Scientist: What surface does this minibinder cover on muconolactone delta-isomerase from Nitrososphaera?

The target sequence: MLFLVIDTVKLEFVGPEVAVAQMKMLQQTFATYQELKEQGKIKFAYAFADSPGGIIVLDVASNDELQQVLFLLPSMPLVQRTVRPLTEIKSVEGIVSELQTIVSSMPNPEKKG

The starting binder: SLRERGRAFAELLRRSPELRRRYDELRRRTGGRYAVLRIDGRDYVAFRLPGDPDAFIVHAFPA

Colleague: A largely hydrophobic patch, formed by the target's helix around Ala21 and Met25 and its stretch from Phe71 to Val79, with polar residues at the rim. Every structure and outcome here is computed, not measured.

Scientist: Suppose the binder takes leucine 2 to histidine and arginine 33 to tryptophan. What happens to binding?

Colleague: Predicted binding decreases sharply, and no reliable complex emerges. Leu2 rested on the target's Leu72, while Arg33 hydrogen-bonded to the target backbone at Met76, Pro77 and Val79. Tryptophan probably cannot reproduce those bonds, but either substitution could be responsible.

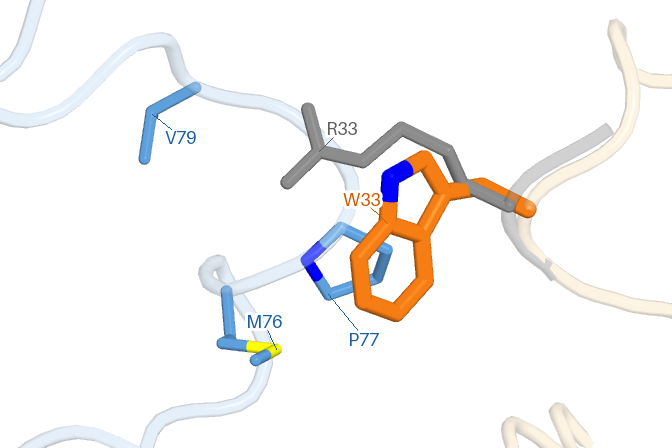
Arginine 33 to tryptophan near Met76, Pro77 and Val79, with the old side chain gray, the new one orange and target residues blue. In every panel, a dashed line is a polar contact in that particular model; the text goes by what most predictions agree on, which may be fewer bonds.

Scientist: What happens when the binder carries valine 36 to isoleucine and leucine 49 to histidine?

Colleague: Binding probably deteriorates. Ile36 keeps valine's contact with the target's Ala21 and adds Val18, and His49 lies against the target's Phe71 as leucine did. Those contacts don't explain the decline.

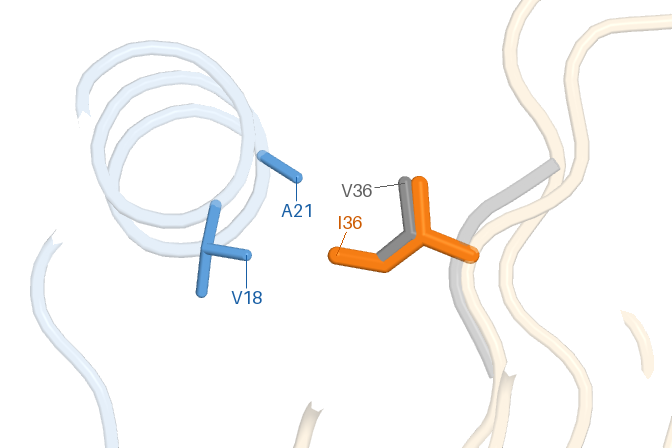
Valine 36 to isoleucine beside the target's Val18 and Ala21.

Scientist: Tell me whether proline 50 to arginine affects binding.

Colleague: It seems to: predicted binding weakens greatly, with no dependable placement of the binder. Pro50 sat against the target's Phe71 and Met76, and its rigid ring may have steadied this binder loop. The starting design remains the current lead.

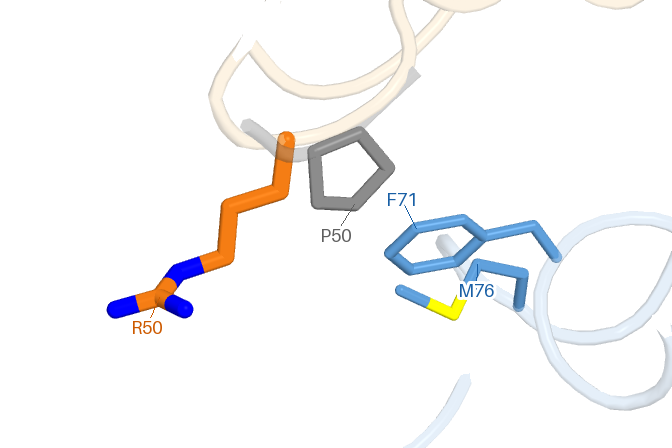
Proline 50 to arginine near the target's Phe71 and Met76.

Scientist: Does leucine 49 to tyrosine, together with proline 50 to arginine, compromise recognition of the target?

Colleague: No, predicted recognition improves, and this becomes the current lead. Tyr49 keeps the contact with the target's Phe71, while Arg50 lies along Gln67 and Phe71, giving up proline's contact with Met76. Since arginine alone fared badly, I infer that the aromatic neighbour helps seat it.

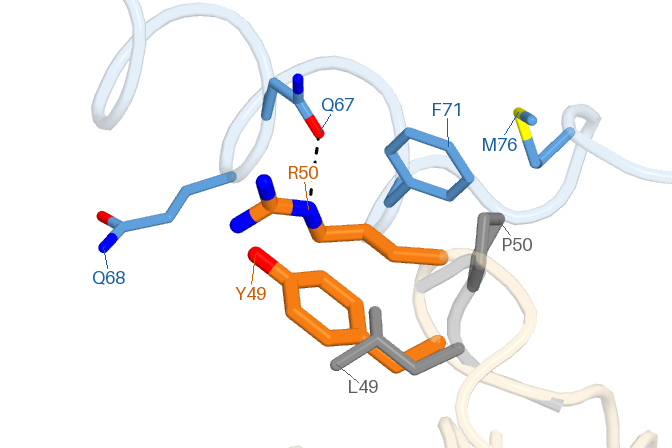
Leucine 49 to tyrosine and proline 50 to arginine, with the target's Gln67, Gln68, Phe71 and Met76.

Scientist: Comment on whether arginine 38 to isoleucine with phenylalanine 47 to tyrosine favours or disfavours binding.

Colleague: The pair favours predicted binding, and both substitutions enter the current lead. Arg38 had no stable partner, whereas Ile38 touches the target's Glu17. Tyr47 preserves the ring's packing on Met76 and Pro77, and its hydroxyl allows hydrogen bonds to the target backbone at Phe71 and Leu73. Nearby, Tyr49 now reaches the target's Gln68, and Arg50 forms a salt bridge with Asp64.

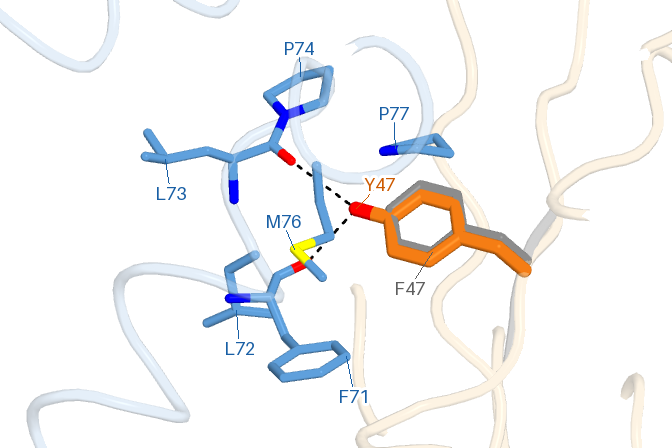
Phenylalanine 47 to tyrosine beside the target's Phe71, Leu73, Met76 and Pro77.

Scientist: Say we introduce arginine 29 to phenylalanine. What happens to binding?

Colleague: Modelled binding drops steeply. Both side chains, in the binder's second helix, only graze the target's Val14, so the contacts offer no explanation.

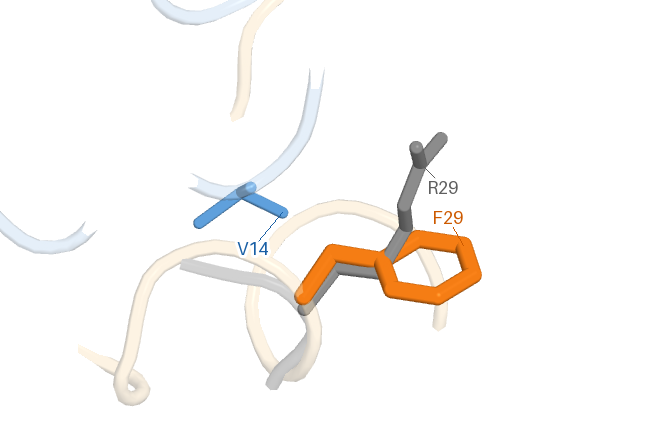
Arginine 29 to phenylalanine near the target's Val14.

Scientist: How does binding respond to tyrosine 34 to phenylalanine and alanine 63 to leucine?

Colleague: It probably deteriorates badly, and the complex becomes uncertain. The binder's loop residue Tyr34 hydrogen-bonded to the target's Gln22 and nestled against Met25, Pro77 and Leu78, while Ala63 only brushed Lys24. Losing the hydroxyl is a plausible cause, though Leu63 may contribute.

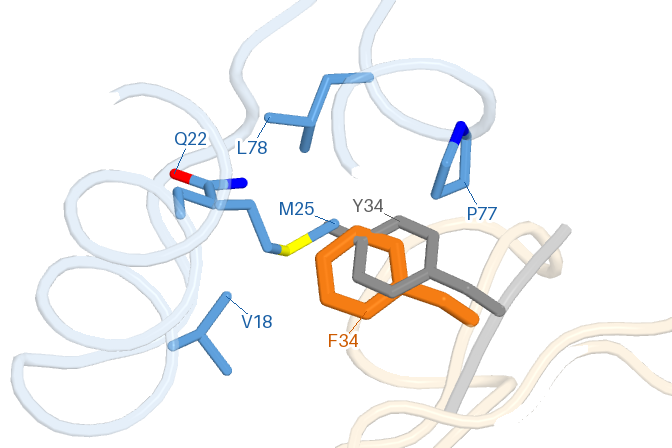
Tyrosine 34 to phenylalanine among the target's Val18, Gln22, Met25, Pro77 and Leu78.

Scientist: Tell me whether tyrosine 47 to histidine with arginine 50 to methionine affects binding.

Colleague: It seems to: computed binding weakens greatly. Both new side chains keep the packing, but His47 lacks the bonds to the target backbone, and neutral Met50 cannot form the Asp64 salt bridge. The binder's Tyr49 also leaves Gln68, and His59 loses its backbone bond to Leu72, although Val36 gains Val18. Packing alone appears insufficient here.

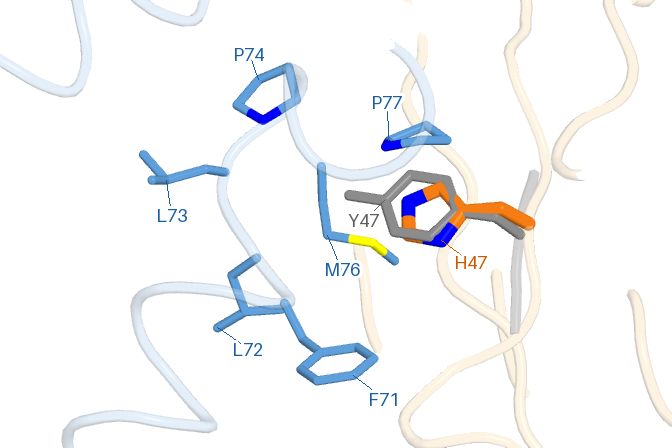
Tyrosine 47 to histidine beside the target's Phe71, Leu73, Met76 and Pro77.

Scientist: Does arginine 33 to proline compromise recognition?

Colleague: Yes, severely in the prediction, which finds no convincing binding arrangement. In the current lead, Arg33 bonds to the target backbone at Met76 and Val79 and rests on Pro77. Proline has no hydrogen-bond donor and may also distort the binder's loop.

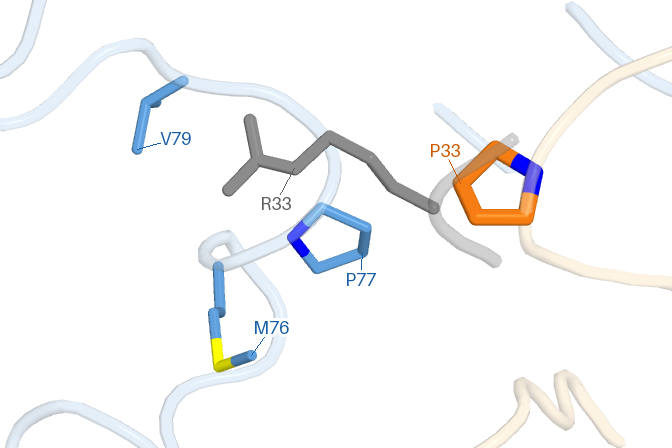
Arginine 33 to proline near the target's Met76, Pro77 and Val79.

Scientist: Does arginine 33 to glutamine with arginine 50 to glutamine favour or disfavour binding?

Colleague: It strongly disfavours predicted binding. Gln33 loses the backbone bonds and scarcely reaches the target's Pro77. Gln50 stays against Phe71 and makes a backbone hydrogen bond with Gln67, but the Asp64 salt bridge is gone. Shorter, neutral side chains seem a poor replacement, though I can't divide the loss between them.

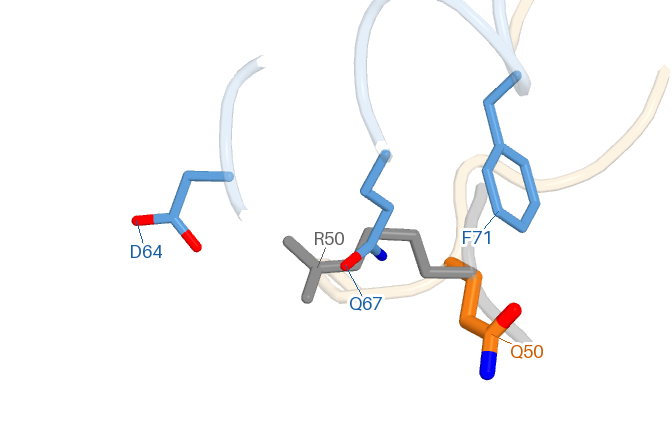
Arginine 50 to glutamine, with the target's Asp64, Gln67 and Phe71.

Scientist: Suppose we introduce tyrosine 34 to glycine and arginine 50 to serine. What happens to binding?

Colleague: It is expected to fall sharply, and the binder has no well-defined position. Glycine removes the ring that met the target's Met25, Pro77 and Leu78, along with the Gln22 bond. Serine is short and uncharged, a poor partner for Asp64. Either loss might suffice.

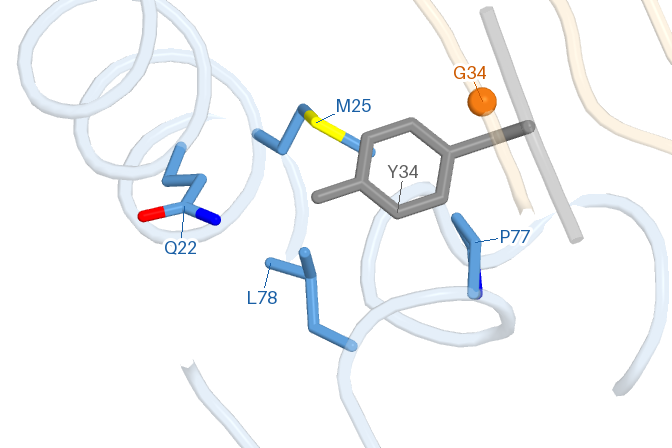
Tyrosine 34 to glycine near the target's Gln22, Met25, Pro77 and Leu78.

Scientist: What happens when the binder carries isoleucine 38 to arginine?

Colleague: Binding probably stays level, and the current lead keeps Ile38. The contact with the target's Glu17 disappears, and arginine finds no lasting replacement. That suggests Tyr47 supplied most of the gain when the two arrived together.

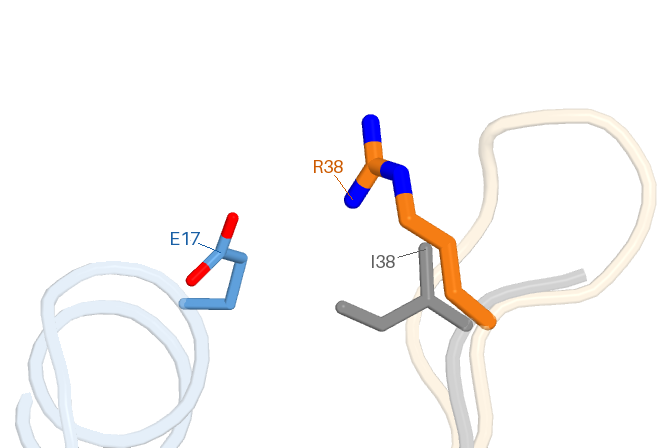
Isoleucine 38 to arginine near the target's Glu17.

Scientist: Tell me whether arginine 29 to lysine with tyrosine 34 to histidine affects binding.

Colleague: It seems to: predicted binding weakens greatly, leaving no trustworthy complex. Histidine may be too short to reach the target's Gln22 while covering Met25, Pro77 and Leu78. But Arg29 has already proved sensitive despite hardly meeting Val14, so lysine could matter too.

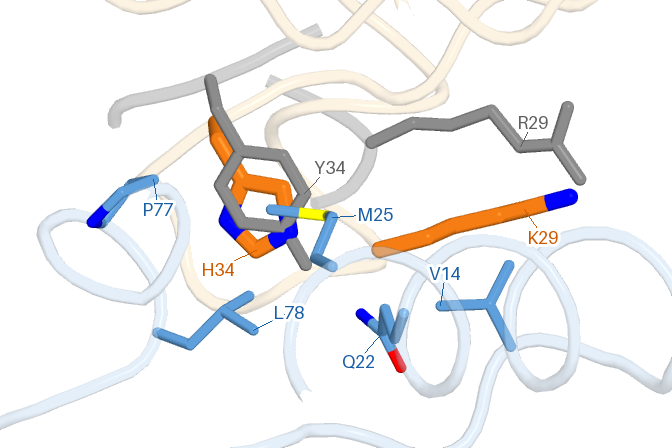
Arginine 29 to lysine and tyrosine 34 to histidine, with the target's Val14, Gln22, Met25, Pro77 and Leu78.

Scientist: Does leucine 2 to glycine compromise recognition?

Colleague: No, modelled recognition improves, and Gly2 joins the current lead. This position in the binder's first helix now hardly touches the target's Leu72, and neighbouring Arg3 takes over the contact. Removing leucine may let the start of the helix settle more comfortably.

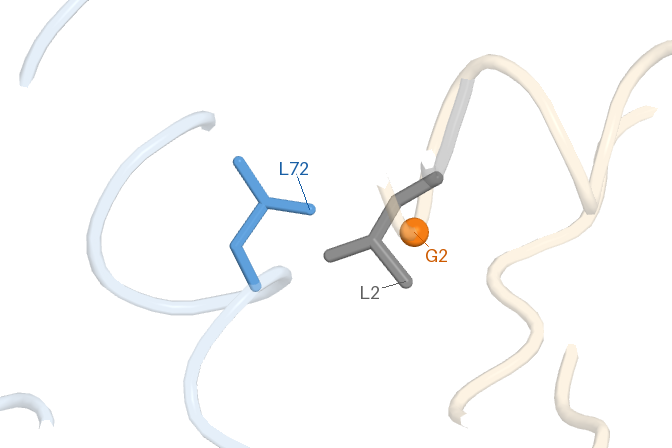
Leucine 2 to glycine beside the target's Leu72.

Scientist: Comment on whether arginine 48 to histidine with tyrosine 49 to glutamate favours or disfavours binding.

Colleague: It disfavours predicted binding. Position 48 only skims the target's Phe71 either way. Glu49 gives up tyrosine's packing on Gln68 and most of that on Phe71, and Arg50 loses its Asp64 salt bridge, although the binder's Ile57 picks up Phe71. This fits the idea that Tyr49 supports Arg50, but His48 may share the blame.

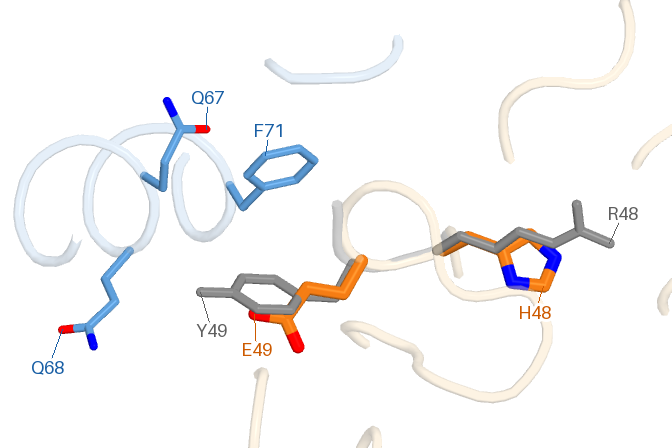
Arginine 48 to histidine and tyrosine 49 to glutamate, with the target's Gln67, Gln68 and Phe71.

Scientist: And if we introduce arginine 29 to lysine and threonine 30 to proline?

Colleague: Computed binding decreases sharply, with no credible complex. Thr30 lay against the target's Val18, and proline probably disrupts the binder's second helix. Lys29, replacing a residue that only brushed Val14, remains a possible cause as well.

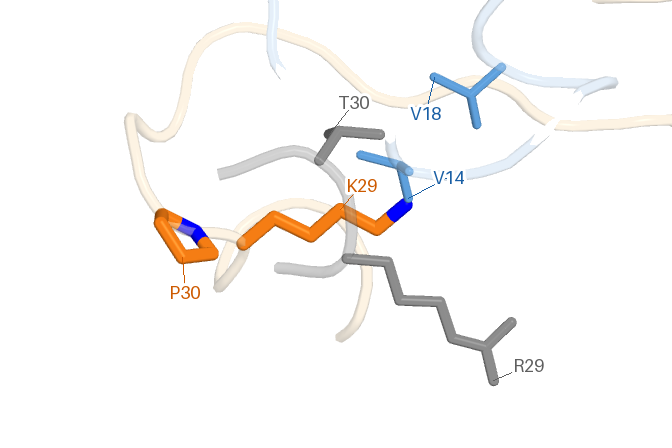
Arginine 29 to lysine and threonine 30 to proline, laid onto the earlier design's pose near the target's Val14 and Val18.

Scientist: Which design is best overall?

Colleague: The one carrying Gly2, Ile38, Tyr47, Tyr49 and Arg50. It is predicted to bind far better than the starting binder, with a confidently modelled interface.

Its sequence: SGRERGRAFAELLRRSPELRRRYDELRRRTGGRYAVLIIDGRDYVAYRYRGDPDAFIVHAFPA

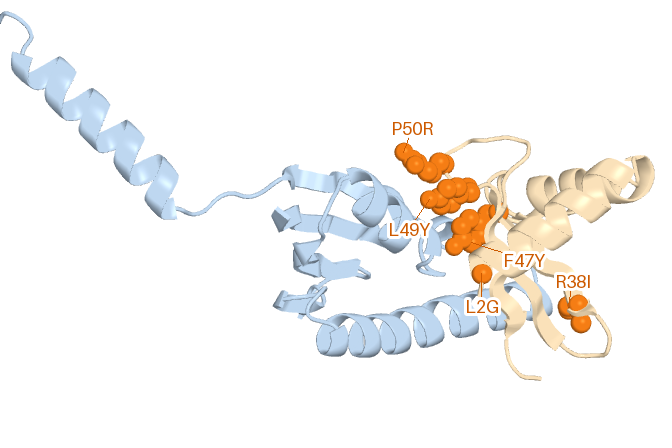
The whole final complex, with the target pale blue, the binder pale orange and side chains that differ from the start as orange spheres.

Scientist: So what does this target want from a binder?

Colleague: The predictions favour side chains that combine packing with a well-placed polar group. On the binder, that means Tyr47 and Arg33 bonding to the target backbone around Met76, Tyr34 covering Met25 while reaching Gln22, and Tyr49 on Phe71 beside an Arg50 that pairs with Asp64. A small residue suits position 2, and position 38 accepts isoleucine or arginine.

The binder's Val36, Val45, Ile57 and Phe61 supply further packing, His59 bonds to the target's Leu72 backbone, and Asp43 pairs with Lys24, though none is tested alone. The predictions argue against shortening the key tyrosines and arginines or stripping their polar tips, against proline at 33 and possibly 30, and against Arg50 without its tyrosine neighbour. They also favour keeping Arg29, however little of the target it touches.